The starting design is a 93-residue helical minibinder that lays helices 1 and 3 against its target, a Terrabacteria group response regulator with CheY-like receiver and winged-helix DNA-binding domains. The target sequence may cover just one domain.

Target: MDIPGRRARVNGVDVDLTKREFDLLAVLAEHKTAVLSRAQLLELVWGYDFAADTNVVDVFIGYLRRKLEAGGGPRLLHTVRGVGFVLRMQ

Starting design: NDAFLNFLVILLKMVRRAIRARRSGNRREARRNERKAEREVKKAPKNFSPAEAALLKLLLEFARKIIRGDDDDDEPIRRLRRRRRRKKKKKKR

The two are predicted to dock like this:
């Protein structure tokens, strides 16, 4: 069961961006420096208003942040408590 | 400095344009934007860290997978039309 996933981790950052993660990153980059709320991200990335599922935004932000910072990359994805998320260098 | 973020934003715009063009059936425009993205990654300043360079490469690889769909760009439209006919028939059952 534990396949030695050396090939799956070819560069130590093997991780494929999923389509959802890419869409999330692209939306944030299109609005760089602007803070986007969870509701805004849900609509822009998932295409619907599903209030019961705003948690999905946080889950994917976590996935995306982990991939952006893999290998010592800069911190690009920031949480603004009570407001939302923003893409910026600092 | 913000050089990497600015570069990343530019690259993502090109990739997103390519994907949108591919979805609308404009394969020529999709490939045009993909080539632009490839050129930009090759021109990336050498002072980006290895991690930053790896991220740019990852994004380009993702874009290529999406734009090609699957790995046969030599497939003629005729085969797609024949498969569409079959699916239409199945849909009617």
């Amino acid at each position: 069961m534990d396949i030695p996933g050396r090939r799956a981790r070819v560069n130590g950052v093997d991780v494929d961006l999923t389509k959802r993660e890419f869409d999330l990153l692209a939306v944030l980059a299109e609005h760089k420096t602007a803070v986007l709320s969870r509701a805004q991200l849900l609509e822009l990335v998932w295409g619907y208003d599903f209030a019961a599922d705003t948690n999905v935004v946080d889950v994917f932000i976590g996935y995306l942040r982990r991939k952006l910072e893999a290998g010592g990359g800069p911190r690009l994805l920031h949480t603004v408590r009570g407001v939302g998320f923003v893409l910026r260098m600092q | 400095n913000d050089a990497f973020l600015n570069f990343l934003v530019i690259l993502l715009k090109m990739v997103r344009r390519a994907i949108r063009a591919r979805r609308s059936g404009n394969r020529r425009e999709a490939r045009r934007n993909e080539r632009k993205a490839e050129r930009e990654v090759k021109k990336a300043p050498k002072n980006f860290s290895p991690a930053e360079a790896a991220l740019l490469k990852l994004l380009l690889e993702f874009a290529r997978k999406i734009i090609r769909g699957d790995d046969d760009d030599d497939e003629p439209i005729r085969r797609l039309r024949r498969r569409r006919r079959r699916k239409k028939k199945k849909k009617k059952r």

Binder residues L12, V15, I19, L59 and F62 surround target F22. Nearby, binder L55 rests on target L68, and binder L5 lies along target L87, R88 and M89. All structures are predicted, and the verdicts on binding are computed from them, not measured.

Each variant is compared with the parent sequence, the best design so far, and its changes are carried forward only where stated. Residues belong to the binder unless marked as the target's.

## Variant 1

Problem: E61 in helix 3, D72 in a loop and D74 in helix 4 have no lasting target contacts. What does E61R/D72R/D74S do?

Solution: It ranks better and becomes the parent sequence. The binder shifts, R61 grazes target V15 and D16, and L58 gains contact with target D16. Replacing an acid near that aspartate may relieve repulsion, though no change is tested alone.

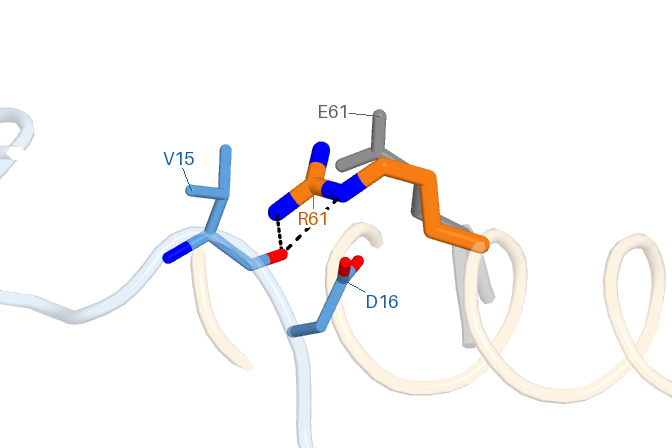
E61R beside target V15 and D16, with the old side chain gray, the new one orange and target residues blue. These views use one predicted model apiece and draw its polar contacts as dashes; the text goes by what most predictions agree on, which may be fewer bonds.

## Variant 2

Problem: In helix 1, F4 rests on target L76 and N6 hydrogen-bonds to target K32. How does F4M/N6W fare?

Solution: It ranks far worse, and the binder cannot be placed reliably. Losing the aromatic ring, replacing a small polar group with bulky tryptophan, or both could be responsible.

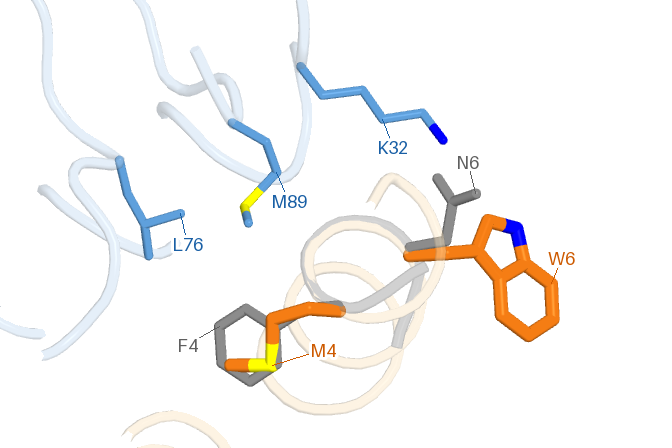
F4M/N6W near target K32, L76 and M89.

## Variant 3

Problem: In helix 3, L55 meets target L68 and L59 meets target F22. What follows from L55M/L59F?

Solution: The predicted effect is negative. M55 trades target L68 for target G73, while F59 touches target F22 and L25. The binder moves, separating L58 from target D16 and F62 from target K19. The longer side chains may disturb a close fit.

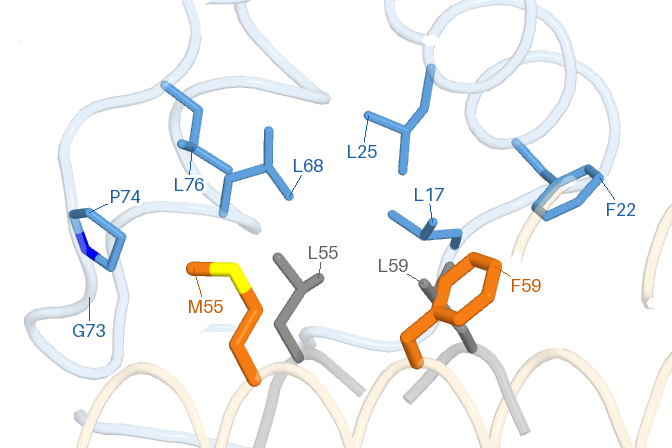
L55M/L59F among target F22, L25, L68 and G73.

## Variant 4

Problem: L55 sits against target L68, and I77 in helix 4 brushes target R20. Where does L55I/I77D rank?

Solution: It ranks higher and is the new parent sequence. I55 keeps target L68, and D77 has no steady partner. Isoleucine may fit more snugly, or aspartate may suit an exposed site, but the contacts do not settle which.

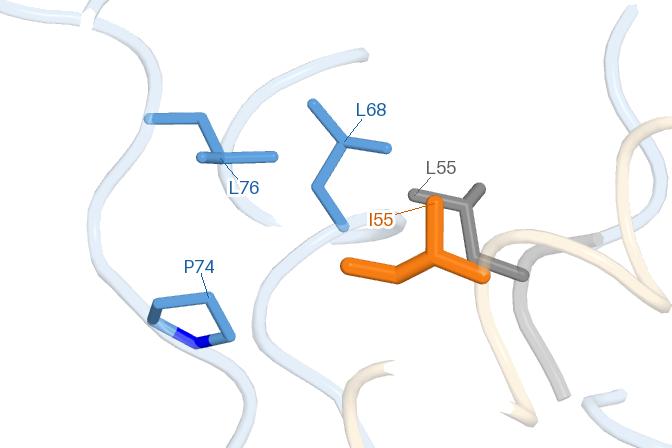
L55I beside target L68, P74 and L76.

## Variant 5

Problem: L5 contacts target L87 to M89, L58 contacts target V15 to L17, and F62 contacts target L17, K19 and F22. What is expected of L5D/L58M/F62A?

Solution: It is expected to be a much weaker binder. D5 forms a salt bridge with target K32 but leaves target L87 and R88. M58 loses target D16, A62 retains only target F22, and helix 1 sheds further contacts. An added ion pair probably cannot replace so much nonpolar packing.

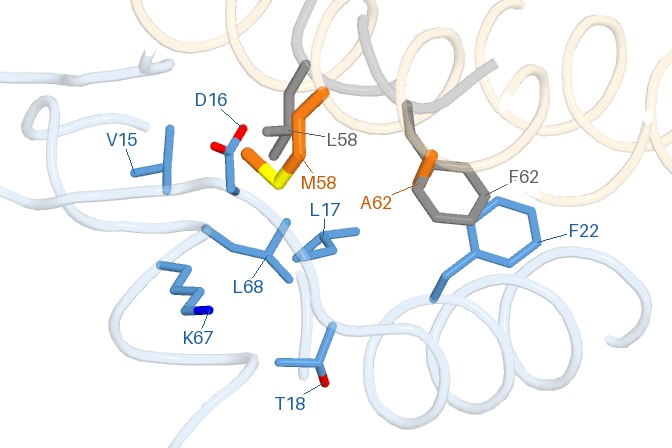
L58M/F62A near target V15, D16, L17 and F22.

## Variant 6

Problem: I19 in helix 1 leans on target F22, and A51 in helix 3 skims the target's G71 to G73 loop. How does I19R/A51G compare?

Solution: It is predicted to be advantageous and becomes the parent sequence. In a shifted pose, R19 keeps target F22, lies against target K19 despite their like charges, and forms a salt bridge with target D23. G51 still skims the loop. Arginine plausibly supplies both packing and a polar partner, although glycine may contribute too.

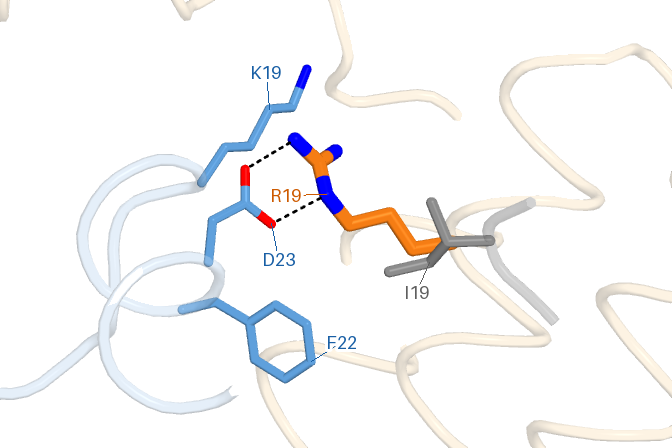
I19R with target K19, F22 and D23.

## Variant 7

Problem: Loop residue D71 has a backbone hydrogen bond to target K19, while loop residue R81 has no partner. Does D71E/R81K matter?

Solution: The rank hardly moves. Neither new residue holds a target contact, suggesting that the hydrogen bond is dispensable.

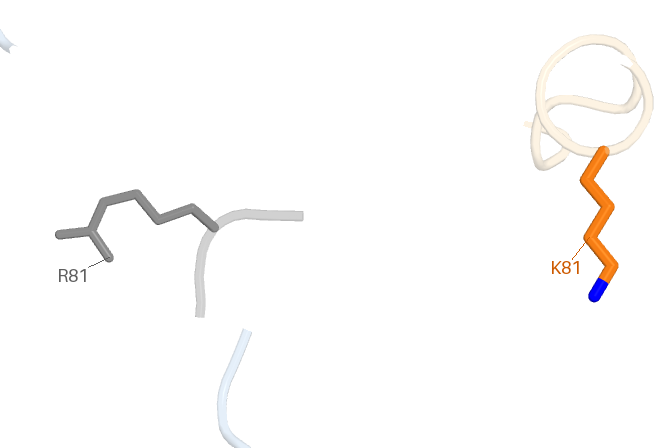
R81K, with the old binder overlaid on the new pose and no target residue close enough to draw.

## Variant 8

Problem: Among the loop residues, D70 is free of the target and L80 grazes target V56. What does D70L/L80M do?

Solution: It is predicted to be tolerated. Neither new side chain engages the target, which probably explains the unchanged rank, even though L58 reaches target K67 and K65 pairs with target D16.

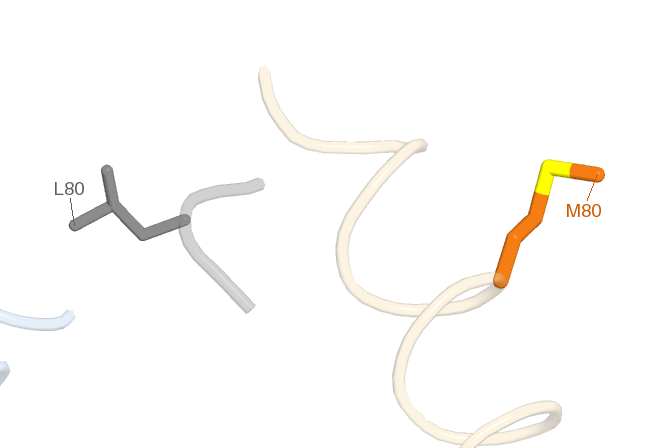
L80M, with the old binder superimposed on the new pose and no target residue in drawing range.

## Variant 9

Problem: R68 in helix 3 and R78 in helix 4 lack stable target contacts. How does R68L/R78E rank?

Solution: It ranks about level with the parent sequence. The pose shifts, but both positions stay off the interface, so their charges seem to matter little.

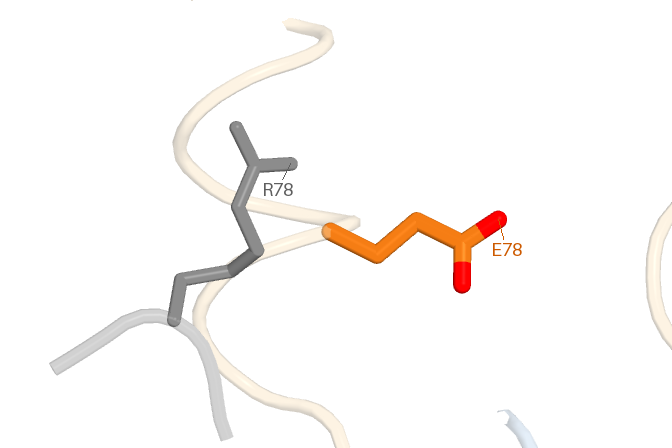
R78E, with the old binder laid over the new pose and no target residue nearby.

## Variant 10

Problem: G51 skims target G71 to G73, R68 has no partner, and L80 brushes target V56. What is the effect of G51H/R68Q/L80Y?

Solution: It is predicted to be damaging. H51 presses on target G73, Y80 grazes target Y48, Q68 stays free, and the binder moves. Histidine may crowd the glycine loop. Positions 68 and 80 accept other changes, though tyrosine could share the blame.

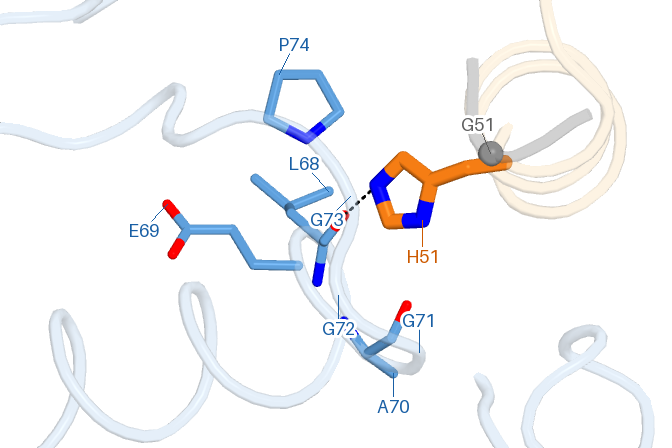
G51H beside the target stretch from L68 to P74.

## Variant 11

Problem: S24 in helix 1 is off the interface, and loop residue D73 just reaches target K19. What comes of S24A/D73E?

Solution: The predicted effect is neutral. A24 stays clear, while E73 forms a salt bridge with target K19. An ion pair on a loop may barely repay the cost of ordering it and displacing water.

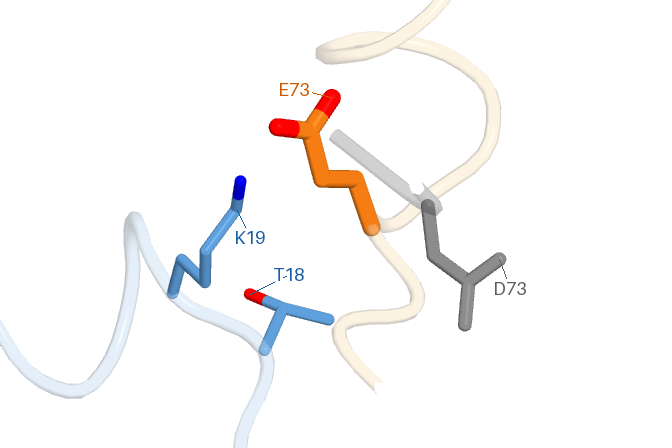
D73E near target T18 and K19, with the old binder overlaid on the new pose.

## Variant 12

Problem: L58 lies against target D16 and L17, and K90 in the tail has no partner. How does L58K/K90R fare?

Solution: It ranks about the same. With the binder repositioned, K58 hydrogen-bonds to the backbone of target V13 and V15 and rests on target K67, while R90 remains free. These contacts may compensate for the lost leucine packing.

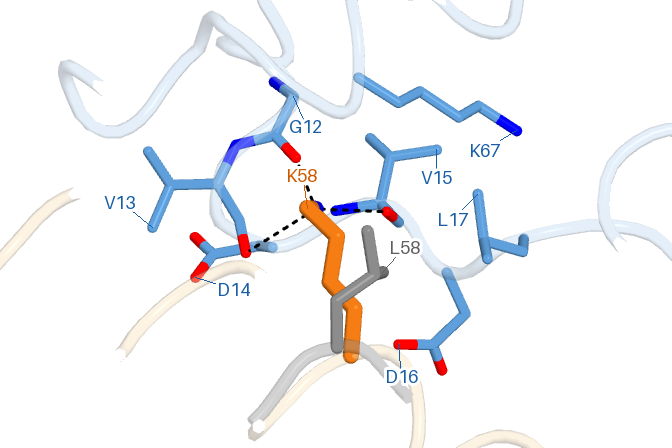
L58K among target V13, V15, D16, L17 and K67.

## Variant 13

Problem: F4 now touches target M89, and I55 touches target L68. What does F4Y/I55Q do?

Solution: It ranks much lower. Y4 adds target P74 and L76, while Q55 exchanges packing on target L68 for hydrogen bonds to the backbone of target L68 and P74. The binder shifts, and R16 and R19 leave target F22. Burying a polar amide may be costly, but the tyrosine's effect cannot be separated out.

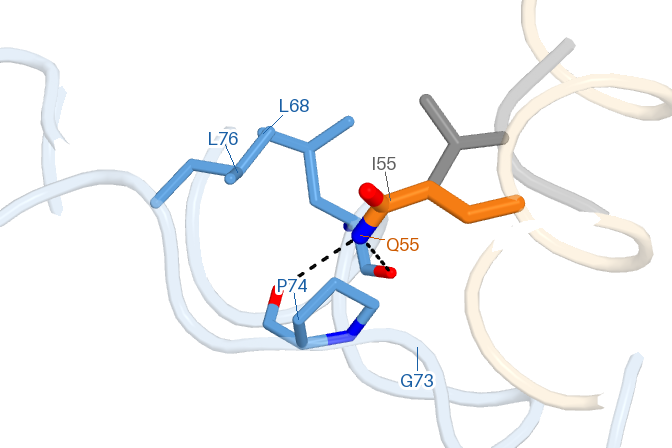
I55Q near target L68, G73, P74 and L76.

## Variant 14

Problem: R16 in helix 1 lies across target F22 and A26 and pairs with target E30, while D73 grazes target K19. Where does R16L/D73E rank?

Solution: Its rank is essentially unchanged. L16 keeps target F22 and A26 without the salt bridge, and E73 settles against target K19 as R19 leaves it. Packing appears to matter more than charge at position 16.

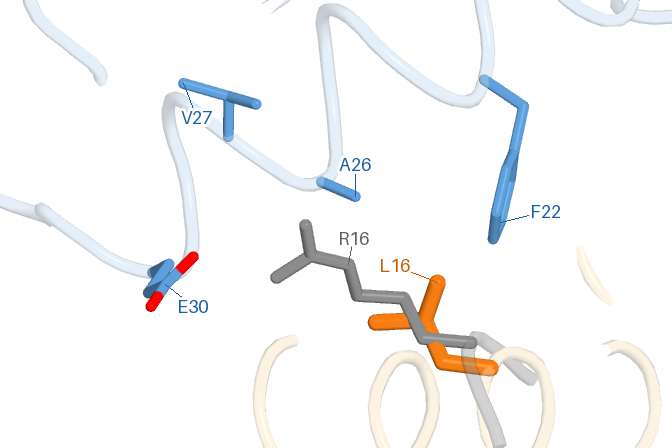
R16L with target F22, A26, V27 and E30.

## Variant 15

Problem: V15 in helix 1 sits against target F22, and K90 is off the interface. What is expected of V15K/K90L?

Solution: A far weaker binder is expected. K15 still touches target F22, but the pose changes, and L90 finds no partner. The likeliest cost is a charge placed in the nonpolar cluster around that ring.

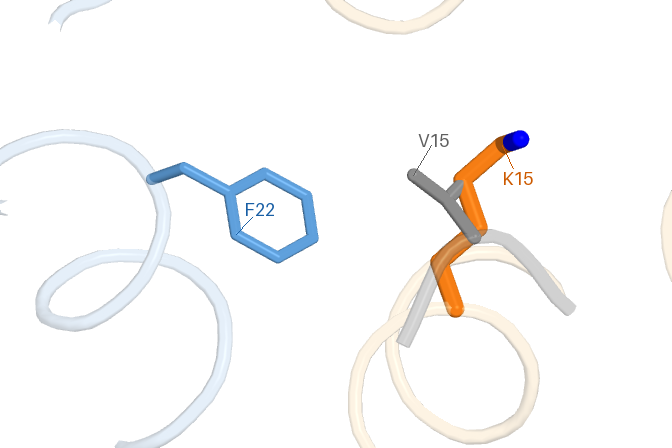
V15K beside target F22.

## Variant 16

Problem: D2 near the N-terminus brushes target M89, L12 in helix 1 contacts target F22 and L25, and P76 in helix 4 has no partner. How does D2E/L12I/P76L compare?

Solution: It ranks much like the parent sequence. E2 behaves as D2 does, I12 adds target A26 and A29, and L76 meets target V59, F60 and Y63. The contacts do not explain why this extra packing brings no gain.

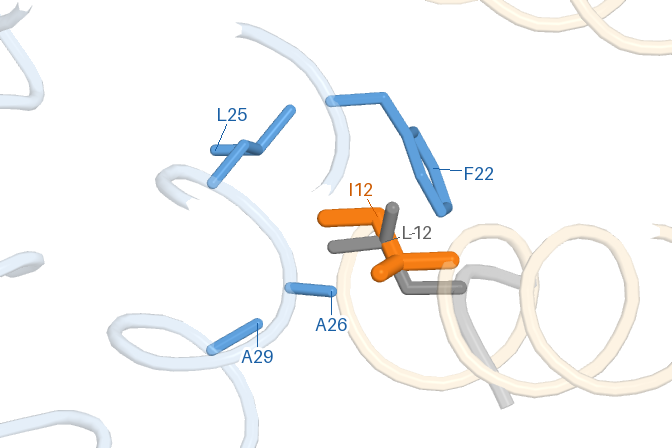
L12I among target F22, L25, A26 and A29.

## Variant 17

Problem: F62 in helix 3 spans target L17, K19 and F22, while K88 lies free in the tail. What follows from F62M/K88M?

Solution: The predicted effect is strongly negative. M62 loses target L17, the binder shifts, and M88 makes no lasting contact. Together with variant 5, this suggests that position 62 needs a broad ring that flexible methionine cannot imitate.

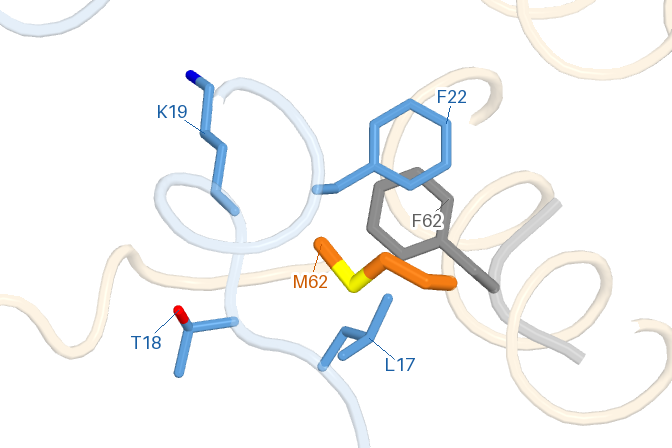
F62M against target L17, T18, K19 and F22.

## Variant 18

Problem: Loop residues D70 and K91 have no steady hold on the target. Does D70E/K91L alter the rank?

Solution: It is predicted to be tolerated, with no clear gain. E70 grazes target R6, L91 stays free, and D77 pairs with target R20. These peripheral contacts probably add little.

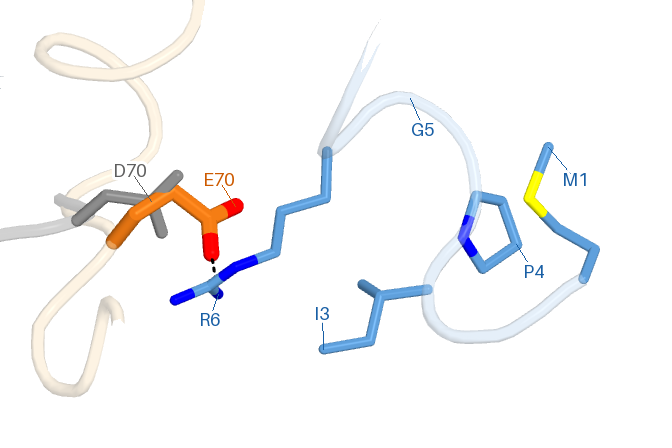
D70E near target M1, I3, P4, G5 and R6.

## Variant 19

Problem: R19 contacts target K19, F22 and D23, and E52 in helix 3 rests on target P74. What does R19W/E52M do?

Solution: It ranks about equally. W19 keeps target K19 and F22 and hydrogen-bonds to target D23, while M52 keeps target P74. Tryptophan, like arginine, offers a packing surface and a hydrogen-bond donor, which may let it do the same job.

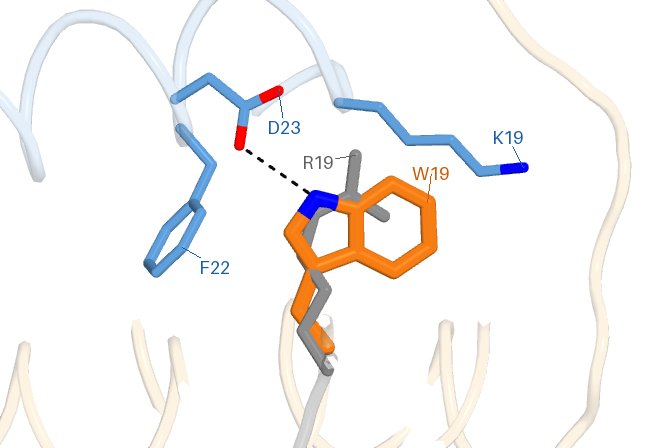
R19W with target K19, F22 and D23.

## What the target wants

The best design overall is variant 6, which carries I19R/A51G/L55I/E61R/D72R/D74S/I77D. It ranks far better than the starting design, and its interface is predicted with confidence.

Final design: NDAFLNFLVILLKMVRRARRARRSGNRREARRNERKAEREVKKAPKNFSPGEAAILKLLLRFARKIIRGDDRDSEPDRRLRRRRRRKKKKKKR

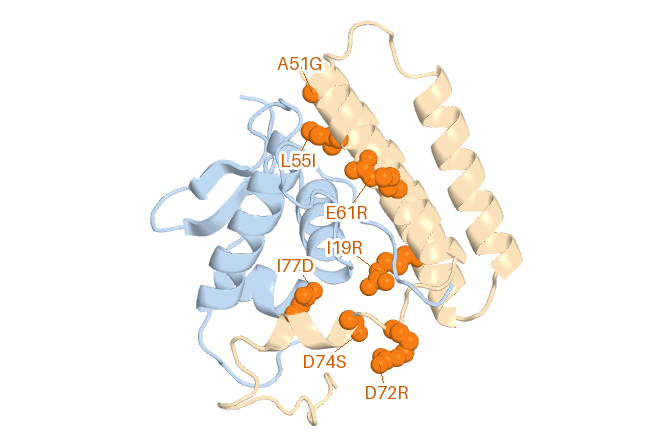
The final complex, with the target pale blue, the binder pale orange and side chains that differ from the start as orange spheres.

The predictions favor a nonpolar cluster around target F22, built from L12, V15, L59 and an aromatic F62. They also favor a branched aliphatic residue at position 55 against target L68, and keeping F4, L5 and N6 near target K32 and M89. Because every variant combines changes, these assignments are inferences.

Around that core, position 19 suits a side chain that both covers target F22 and donates a hydrogen bond to target D23, and position 51 appears best kept small. R61 pairs with target D16 in the final model. Position 12 accepts isoleucine, 16 leucine, 52 methionine and 58 lysine.

The predictions disfavor variants with charge at position 5 or 15, glutamine at 55, longer side chains at 55 and 59 together, bulk at 6 or 51, or no ring at 62. Extra contacts from the loops and helix 4 generally bring little predicted benefit, so preserving the central packing comes first.